The target is a SnoaL-like domain protein.

Target sequence: MMVKEAENLENQENLELFCNEWLNAWTGNKPKNLIDFYADDTYYRDPANSEGINGCEHLLNYFEKLLKRNPNWKWELIELFPTEKGFNFKWKSTIPIGTEQIIEYGMDIVELEPSNKRKIKRNEVYFDRTQFFSTLKKKM

Starting antibody Fv, with heavy (HC) and light (LC) chains each numbered sequentially: VH: QVQLQQSGAELMKPGASVKISCKATGYNIIAFIMEWVKQRPGHGLEWIGEIVNYNGALHYNEKFKGKATFTADKSSNTAYMQLSSLTSEDSAVYYCARLYDVLEGIYDYWGQGTSVTVSS VL: DIKMTQSPSSMYASLGERVTITCKASQDINKVLNWFQQKPGKSPKTLIYRASNLADGVPSRFSGSGSGQDYSLTISSLEYEDMGIYYCLQAWVLPDTFGSGTKLEIK

Modelled complex:
């Protein structure tokens, strides 16, 4: 019991460290750094790509366009839940708009490559896109 | 109702510059990306580039670097494109279009177009 | 740059006919393909986004399909108001690129 609890705490901390490193790669228009966190045959989906993107080649194409347009968005780990194959987590996005900011929250499913736990095999992003637009209208 | 109202037709001399406006109503331009498109008879539609209004980033088609310059004015809710060093090849109809959101890649509203004619 | 090859460049069709226009991308564009209609003297109007989704206010006789490199726009029963030029657009990789257009004329 005590050994298992210590292993779970260490696993939690290791996953949080990985997640923070990965989230930092989403900022600054660094798509080649970001894609390095993904397995070659990864699966990715978000609300704009609900049918999913398969493989690093397609995903890199998407990241290049996305990060080029949004280099200054910041992403923070709020809470991480270890799973058998990786983790799920809640994030906070800080979106700079001129001298102001917009704050949004969302969650991801993350599964890691069994043979290399520093590579993401599956990443699914979930958030309410209508809150983003509603928040922008209020800043008007 | 989202509407993009562009400035009127321009008759220009070679070597001059022209500034086309695109005034948005029904939404705040700072929330969206504005796309600019050229339409020349017999040549179809060409993407000129975009301005990411919420952070000021500019992305140009390589063909139009040095030709087109994008700006925006939040207080008037208006986007602008300036074309410099005009030649007869710049004679075209120019459109602004709104990109629906950052993730979708959808042009959902188009301006009515601005005709630029460069005299020879 | 992704080249969009649109076919046919022009066509004649009769009222009530089924019309199909195609676009081929030079590489896989992950269904990030839009279709526009431009009536004479008007600005483009979005018909279809993400290959198969009908834009708000567009008649249900319009539909889109395709994946990978190959996409099509179909008008199930041609109406007189459908005359104009149709363009596809890939928005997967910058620069965004358009097909050369299909001029649809009614007999």
């Amino acid at each position: 019991m005590m050994v298992k609890e210590a292993e779970n705490l260490e696993n939690q901390e290791n996953l949080e460290l990985f997640c923070n490193e990965w989230l930092n790669a989403w900022t600054g228009n660094k798509p080649k750094n970001l894609i390095d966190f993904y397995a070659d045959d990864t699966y990715y989906r978000d609300p704009a790509n609900s049918e999913g993107i398969n493989g690093c080649e397609h995903l890199l194409n998407y990241f290049e366009k996305l990060l080029k347009r949004n280099p200054n968005w910041k992403w923070e780990l709020i809470e991480l839940f270890p799973t058998e194959k990786g983790f799920n987590f809640k994030w906070k996005s800080t979106i700079p708009i001129g001298t102001e900011q917009i704050i949004e929250y969302g969650m991801d499913i993350v599964e890691l490559e069994p043979s290399n736990k520093r590579k993401i095999k599956r990443n699914e992003v979930y958030f309410d896109r209508t809150q983003f637009f509603s928040t922008l209208k209020k800043k008007m | 109702q989202v509407q993009l109202q562009q400035s009127g037709a321009e008759l220009m001399k070679p070597g001059a510059s022209v500034k086309i406006s695109c005034k948005a109503t029904g939404y705040n331009i700072i929330a969206f990306i504005m796309e600019w498109v050229k339409q020349r008879p017999g040549h179809g539609l060409e993407w000129i580039g975009e301005i990411v209004n919420y952070n000021g980033a500019l992305h140009y088609n390589e063909k139009f670097k040095g030709k087109a310059t994008f700006t925006a004015d939040k207080s008037s809710n208006t986007a602008y494109m300036q074309l410099s060093s005009l030649t007869s090849e710049d004679s075209a109809v120019y459109y602004c279009a709104r990109l629906y959101d950052v993730l979708e890649g959808i042009y959902d509203y188009w301006g009515q177009g601005t005709s630029v004619t460069v005299s020879s | 740059d992704i080249k969009m090859t649109q076919s046919p460049s022009s066509m004649y069709a009769s009222l009530g006919e089924r019309v199909t226009i195609t676009c081929k991308a030079s590489q896989d564009i992950n269904k990030v393909l839009n279709w526009f209609q431009q009536k004479p003297g008007k600005s483009p109007k979005t018909l279809i986004y993400r290959a198969s989704n009908l834009a708000d206010g567009v008649p249900s006789r319009f539909s889109g399909s395709g994946s990978g490199q190959d996409y099509s726009l179909t008008i199930s029963s041609l109406e007189y108001e459908d005359m104009g030029i149709y363009y596809c657009l890939q928005a997967w990789v910058l620069p965004d690129t358009f097909g050369s257009g299909t001029k649809l004329e009614i007999k």

All structures and binding effects described here are computed predictions rather than measurements.

## HC Tyr54 to Val and HC Asp101 to Phe

Mutating HC Tyr54 to Val in CDR-H2 and HC Asp101 to Phe in CDR-H3 is predicted to be deleterious. Valine still touches target Ile97 but cannot hydrogen-bond to Asn70. Phenylalanine lies against target Arg129, Phe132 and Phe133, at the cost of the salt bridge to Arg129. The added packing apparently does not repay the lost polar bonds, and the starting design remains the incumbent.

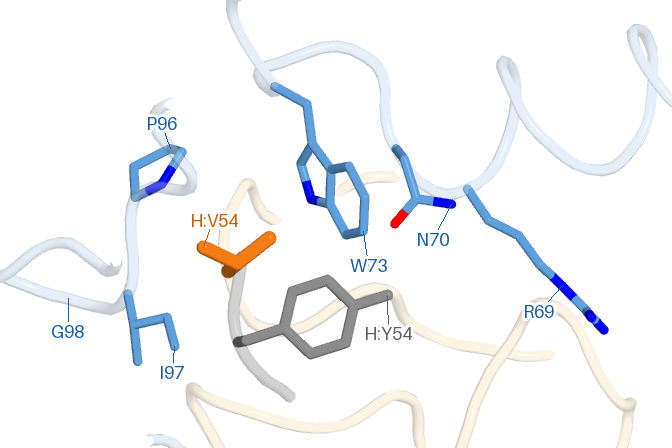
HC Tyr54 (gray) to Val (orange), with target residues including Asn70 and Ile97 in blue. These views use one predicted model apiece and draw its polar contacts as dashes; the text goes by what most predictions agree on, which may be fewer bonds.

## LC Trp92 to Phe

Changing LC Trp92 to Phe in CDR-L3 is expected to hurt. Tryptophan spans target Ile53 and the helical His58, Asn61 and Tyr62. The smaller ring reaches only His58 and Asn61, suggesting that this surface needs the breadth of an indole.

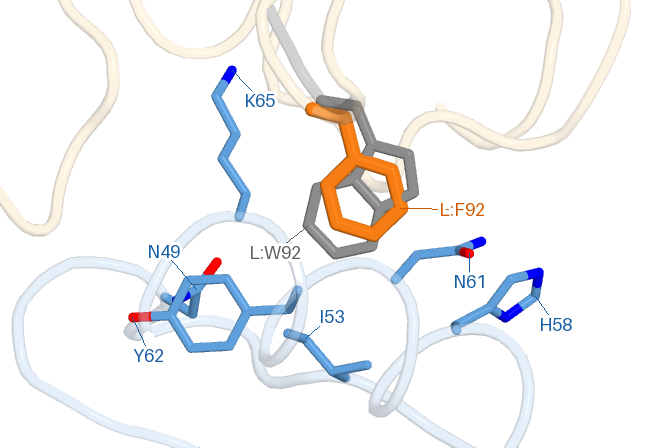
LC Trp92 to Phe beside target Ile53, His58, Asn61 and Tyr62.

## HC Asn28 to Gln

HC Asn28 to Gln, in CDR-H1, is predicted to be neutral and is not retained. Either amide rests on target Met140, so the extra methylene seems to offer little.

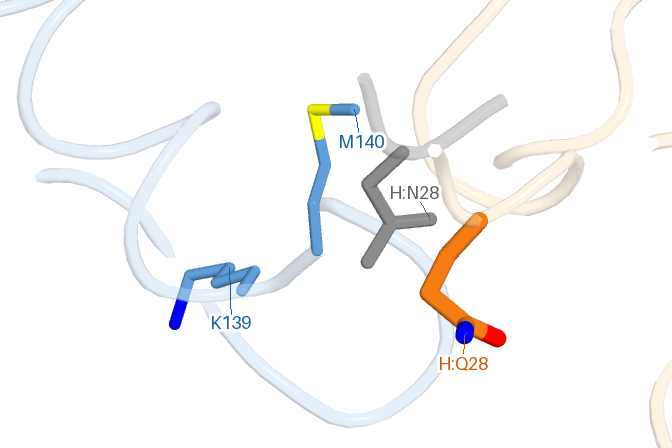
HC Asn28 to Gln near target Lys139 and Met140.

## HC Glu50 to Tyr

The CDR-H2 mutant HC Glu50 to Tyr is far inferior by the score. The glutamate, like HC Glu35, forms a salt bridge with target Arg69. The mutant cannot be placed reliably on the target, so its contacts are unknown, but lost charge pairing and added bulk are plausible causes.

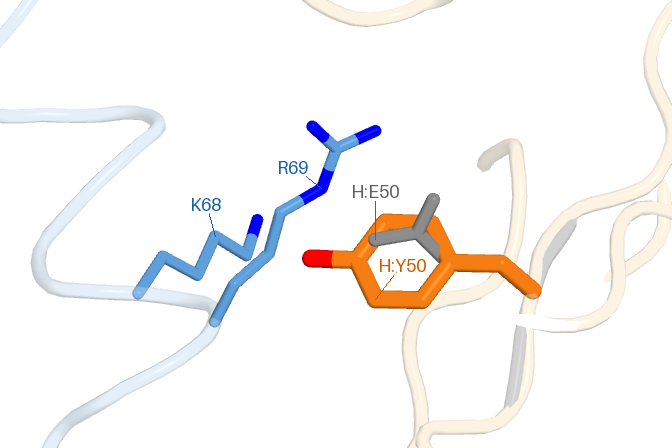
HC Glu50 to Tyr, overlaid on the incumbent's pose, near target Lys68 and Arg69.

## LC Leu94 to Phe

Mutating LC Leu94 to Phe in CDR-L3 is predicted to be beneficial, and this mutant becomes the incumbent. Leucine contacts only target Lys65, whereas phenylalanine extends along the helix to Lys68 and Arg69 as well. These basic residues have long aliphatic stems, which probably make a good surface for an aromatic ring.

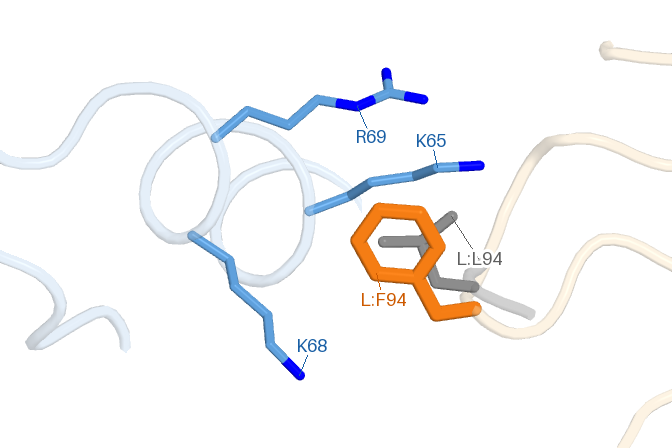
LC Leu94 to Phe beside target Lys65, Lys68 and Arg69.

## HC Tyr27 to Arg and HC Tyr100 to His

Together, HC Tyr27 to Arg in CDR-H1 and HC Tyr100 to His in CDR-H3 are expected to make little difference, and neither is kept. HC position 27 makes no persistent contact with either side chain, and histidine gives up only a glancing touch on target Phe133. Elsewhere, the salt bridges to target Arg129 disappear while HC Glu104 gains one to target Arg69, perhaps in compensation.

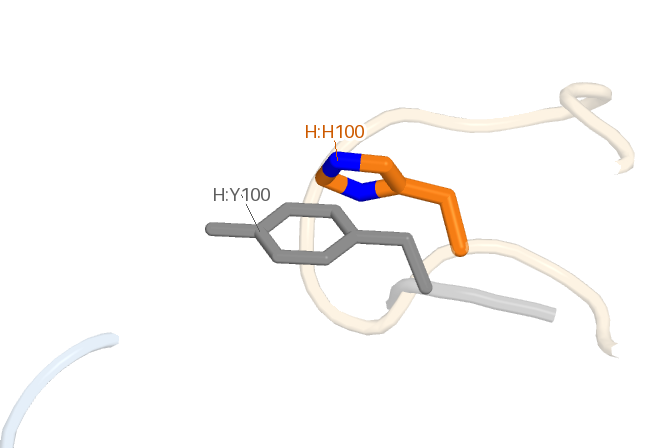
HC Tyr100 to His, with no target residue near enough to draw.

## HC Ala31 to Tyr and LC Asn30 to Gln

The mutant combining HC Ala31 to Tyr in CDR-H1 with LC Asn30 to Gln in CDR-L1 is superior by the score, and both mutations are carried forward. Alanine touches only target Leu136; tyrosine adds Ile97 and Lys139 and hydrogen-bonds to Glu100. Glutamine exchanges faint contacts with a target loop for packing and a hydrogen bond at His58. Both longer side chains seem to reach unused surface, though their contributions cannot be separated.

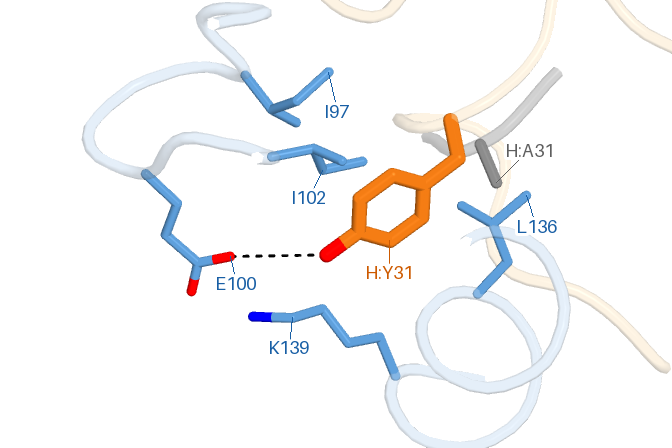
HC Ala31 to Tyr among target Ile97, Glu100, Leu136 and Lys139.

## HC Ala57 to Ser and HC Leu103 to Ile

HC Ala57 to Ser in CDR-H2, paired with HC Leu103 to Ile in CDR-H3, is predicted to be neutral, leaving the incumbent unchanged. Serine, like alanine, only grazes the target near Lys68. Isoleucine keeps target Ala48 and trades Arg129 for Tyr62, apparently an even exchange.

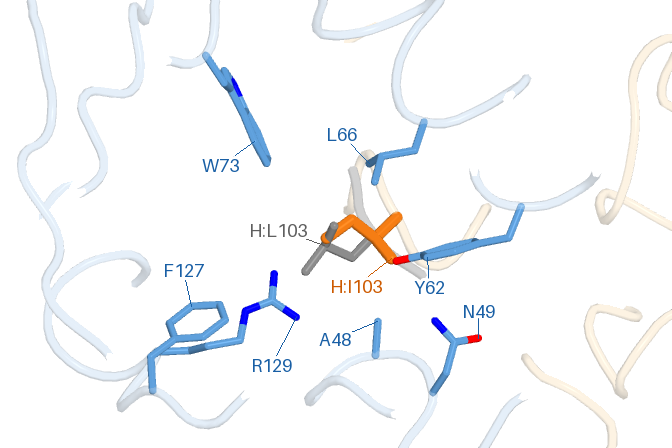
HC Leu103 to Ile near target Ala48, Tyr62 and Arg129.

## HC Ile30 to Thr and HC Val102 to Phe

Changing HC Ile30 to Thr in CDR-H1 and HC Val102 to Phe in CDR-H3 is expected to help, and the pair enters the incumbent. Threonine loosens the contact with target Ile97. Where valine scarcely reached the target, phenylalanine settles against Leu66, Asn70 and Trp73, and its backbone hydrogen-bonds to Arg69. Filling this largely hydrophobic site is a likely explanation, although neither mutation is tested alone.

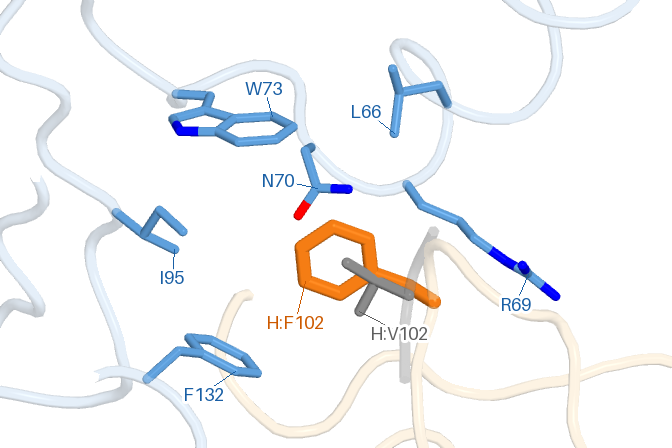
HC Val102 to Phe among target Leu66, Arg69, Asn70 and Trp73.

## HC Leu103 to Trp

By the score, HC Leu103 to Trp is level with the incumbent, and it is not adopted. Leucine now contacts only target Arg129, while tryptophan also meets Ala48, Trp73, Phe127 and Phe132. The contacts do not explain why this wider coverage brings no predicted gain.

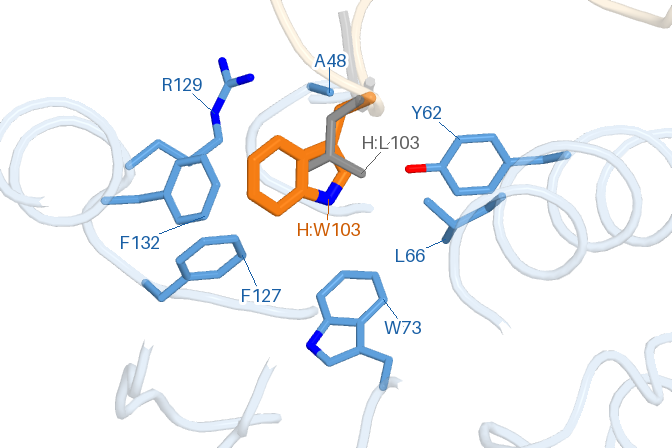
HC Leu103 to Trp among target Ala48, Trp73, Phe127, Arg129 and Phe132.

## LC Lys31 to Pro and LC Asp96 to Tyr

LC Lys31 to Pro in CDR-L1 and LC Asp96 to Tyr in CDR-L3 are jointly predicted to be deleterious. Proline forfeits the salt bridge to target Glu51. Tyrosine replaces the bridge to target Lys65 with packing and a hydrogen bond to Arg69. Uncharged contacts appear to be poor substitutes for these ion pairs, though either mutation could dominate.

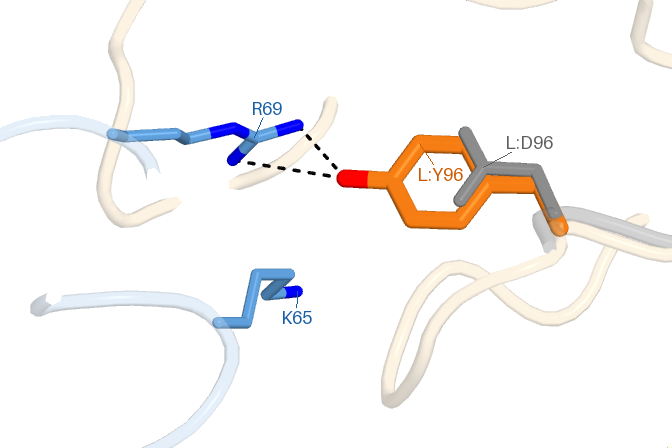
LC Asp96 to Tyr beside target Lys65 and Arg69.

## HC Tyr100 to Pro

Mutating HC Tyr100 to Pro is expected neither to help nor to hurt, so tyrosine stays. Its ring lies against target Phe133, which proline only brushes. That contact may matter little, or be offset as nearby CDR-H3 residues shift, with HC Phe102 reaching target Ile95.

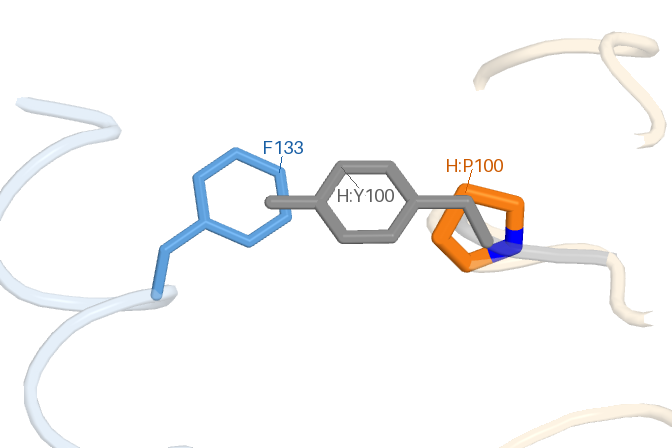
HC Tyr100 to Pro beside target Phe133.

## HC Leu103 to His and LC Asp96 to Arg

Combining HC Leu103 to His with LC Asp96 to Arg is predicted to be strongly deleterious. Histidine touches target Ala48 and hydrogen-bonds to Arg129, against which leucine packed. The new arginine removes the salt bridge to target Lys65 and puts positive charge close to Arg69. Since HC position 103 tolerates other substitutions, the charge reversal is the likelier cause.

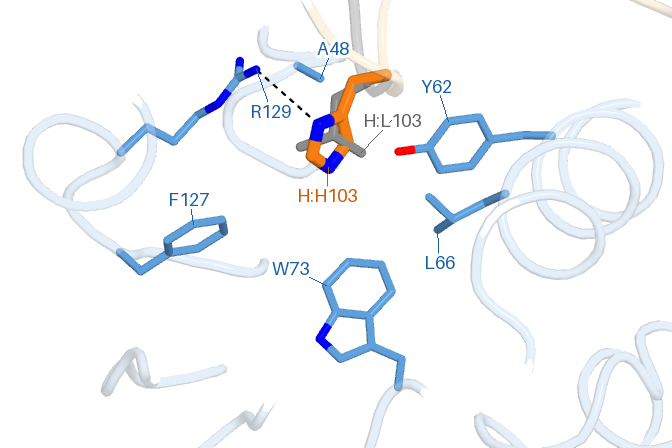
HC Leu103 to His near target Ala48, Phe127 and Arg129.

## HC Ala57 to Gly

HC Ala57 to Gly is predicted to be neutral, and the incumbent stands. Alanine's marginal contact with target Lys68 vanishes with the methyl group, consistent with a peripheral position that contributes little.

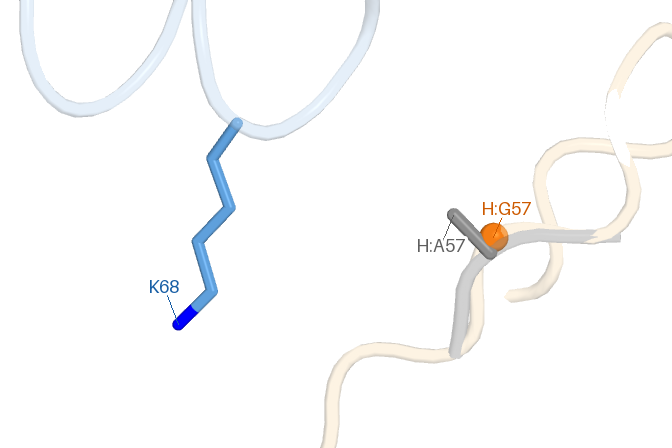
HC Ala57 to Gly near target Lys68.

## HC Glu50 to Trp and HC Tyr54 to Ile

The CDR-H2 mutations HC Glu50 to Trp and HC Tyr54 to Ile are together expected to hurt severely. They remove the side chains that form the salt bridge to target Arg69 and the hydrogen bond to Asn70, and no dependable model of the complex emerges. The resemblance to HC Glu50 to Tyr suggests that a bulky aromatic cannot stand in for this acid.

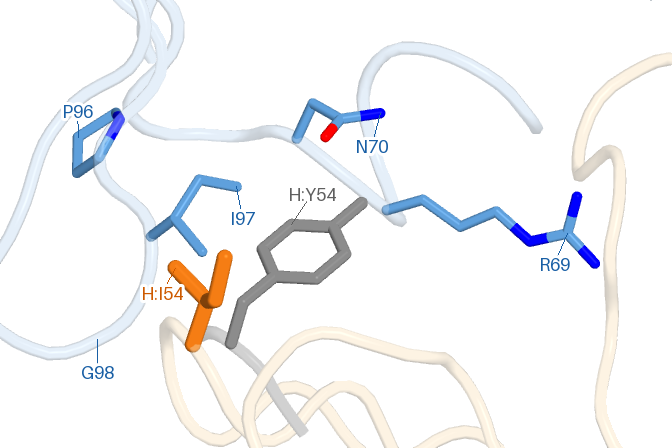
HC Tyr54 to Ile, overlaid on the incumbent's pose, near target Asn70, Ile97 and Gly98.

## LC Phe94 to Ile and LC Asp96 to Phe

With LC Phe94 to Ile and LC Asp96 to Phe, both in CDR-L3, the mutant is inferior by the score. Isoleucine only skims target Lys65 and Lys68 and loses Arg69. The new phenylalanine packs against target Lys65 and Arg69 but cannot form aspartate's salt bridge. This basic helix seems to prefer the ring and the acid where the incumbent has them.

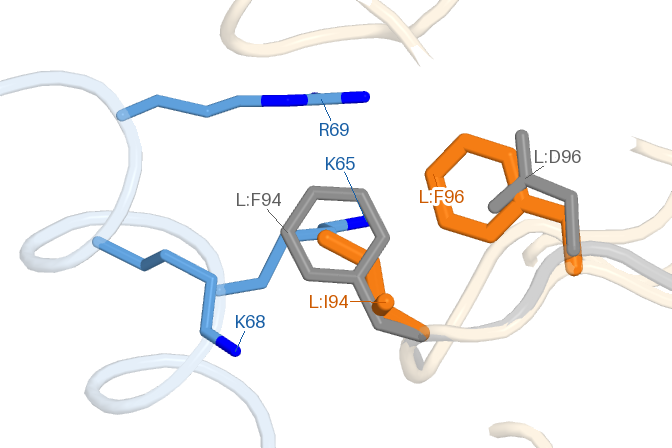
LC Phe94 to Ile and LC Asp96 to Phe beside target Lys65, Lys68 and Arg69.

## HC Tyr54 to Ala and LC Gln30 to Arg

Changing HC Tyr54 to Ala and LC Gln30 to Arg is predicted to be deleterious. Alanine preserves the contact with target Ile97 and a backbone hydrogen bond to Gly98, but loses the bond to Asn70. Arginine leaves target His58 to hydrogen-bond with the backbone of Gly52. Every mutant lacking HC Tyr54 fares worse, hinting that its side chain matters, but each carries a second mutation.

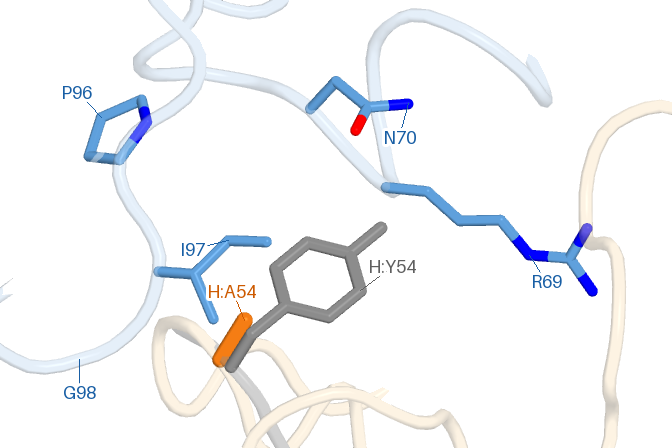
HC Tyr54 to Ala near target Asn70, Ile97 and Gly98.

## The resulting design

The best design carries HC Ile30 to Thr, HC Ala31 to Tyr, HC Val102 to Phe, LC Asn30 to Gln and LC Leu94 to Phe. It is far superior to the start by the score, and its interface is modelled with confidence.

Final sequence: VH: QVQLQQSGAELMKPGASVKISCKATGYNITYFIMEWVKQRPGHGLEWIGEIVNYNGALHYNEKFKGKATFTADKSSNTAYMQLSSLTSEDSAVYYCARLYDFLEGIYDYWGQGTSVTVSS VL: DIKMTQSPSSMYASLGERVTITCKASQDIQKVLNWFQQKPGKSPKTLIYRASNLADGVPSRFSGSGSGQDYSLTISSLEYEDMGIYYCLQAWVFPDTFGSGTKLEIK

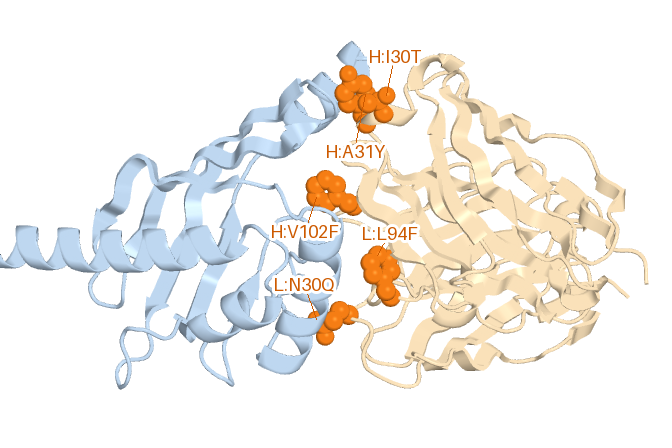
The final complex, with the target pale blue, the binder pale orange and the mutated side chains as orange spheres.

The predictions favor a binder that meets the target's basic helix with acids: HC Glu35 and HC Glu50 at target Arg69, and LC Asp96 at target Lys65. Around these they favor aromatic packing, most clearly from LC Trp92 and LC Phe94. Paired mutations also support HC Phe102 against target Leu66 and Trp73, HC Tyr31 against target Ile97 and Leu136, and HC Tyr54 hydrogen-bonded to target Asn70, with more tentative roles for LC Gln30 and LC Lys31.

HC positions 28, 57, 100 and 103 accept the changes tried without predicted gain, even where contacts multiply. The changes to avoid are trading a salt-bridging acid for an aromatic ring, shrinking LC Trp92, and placing positive charge beside target Lys65 and Arg69.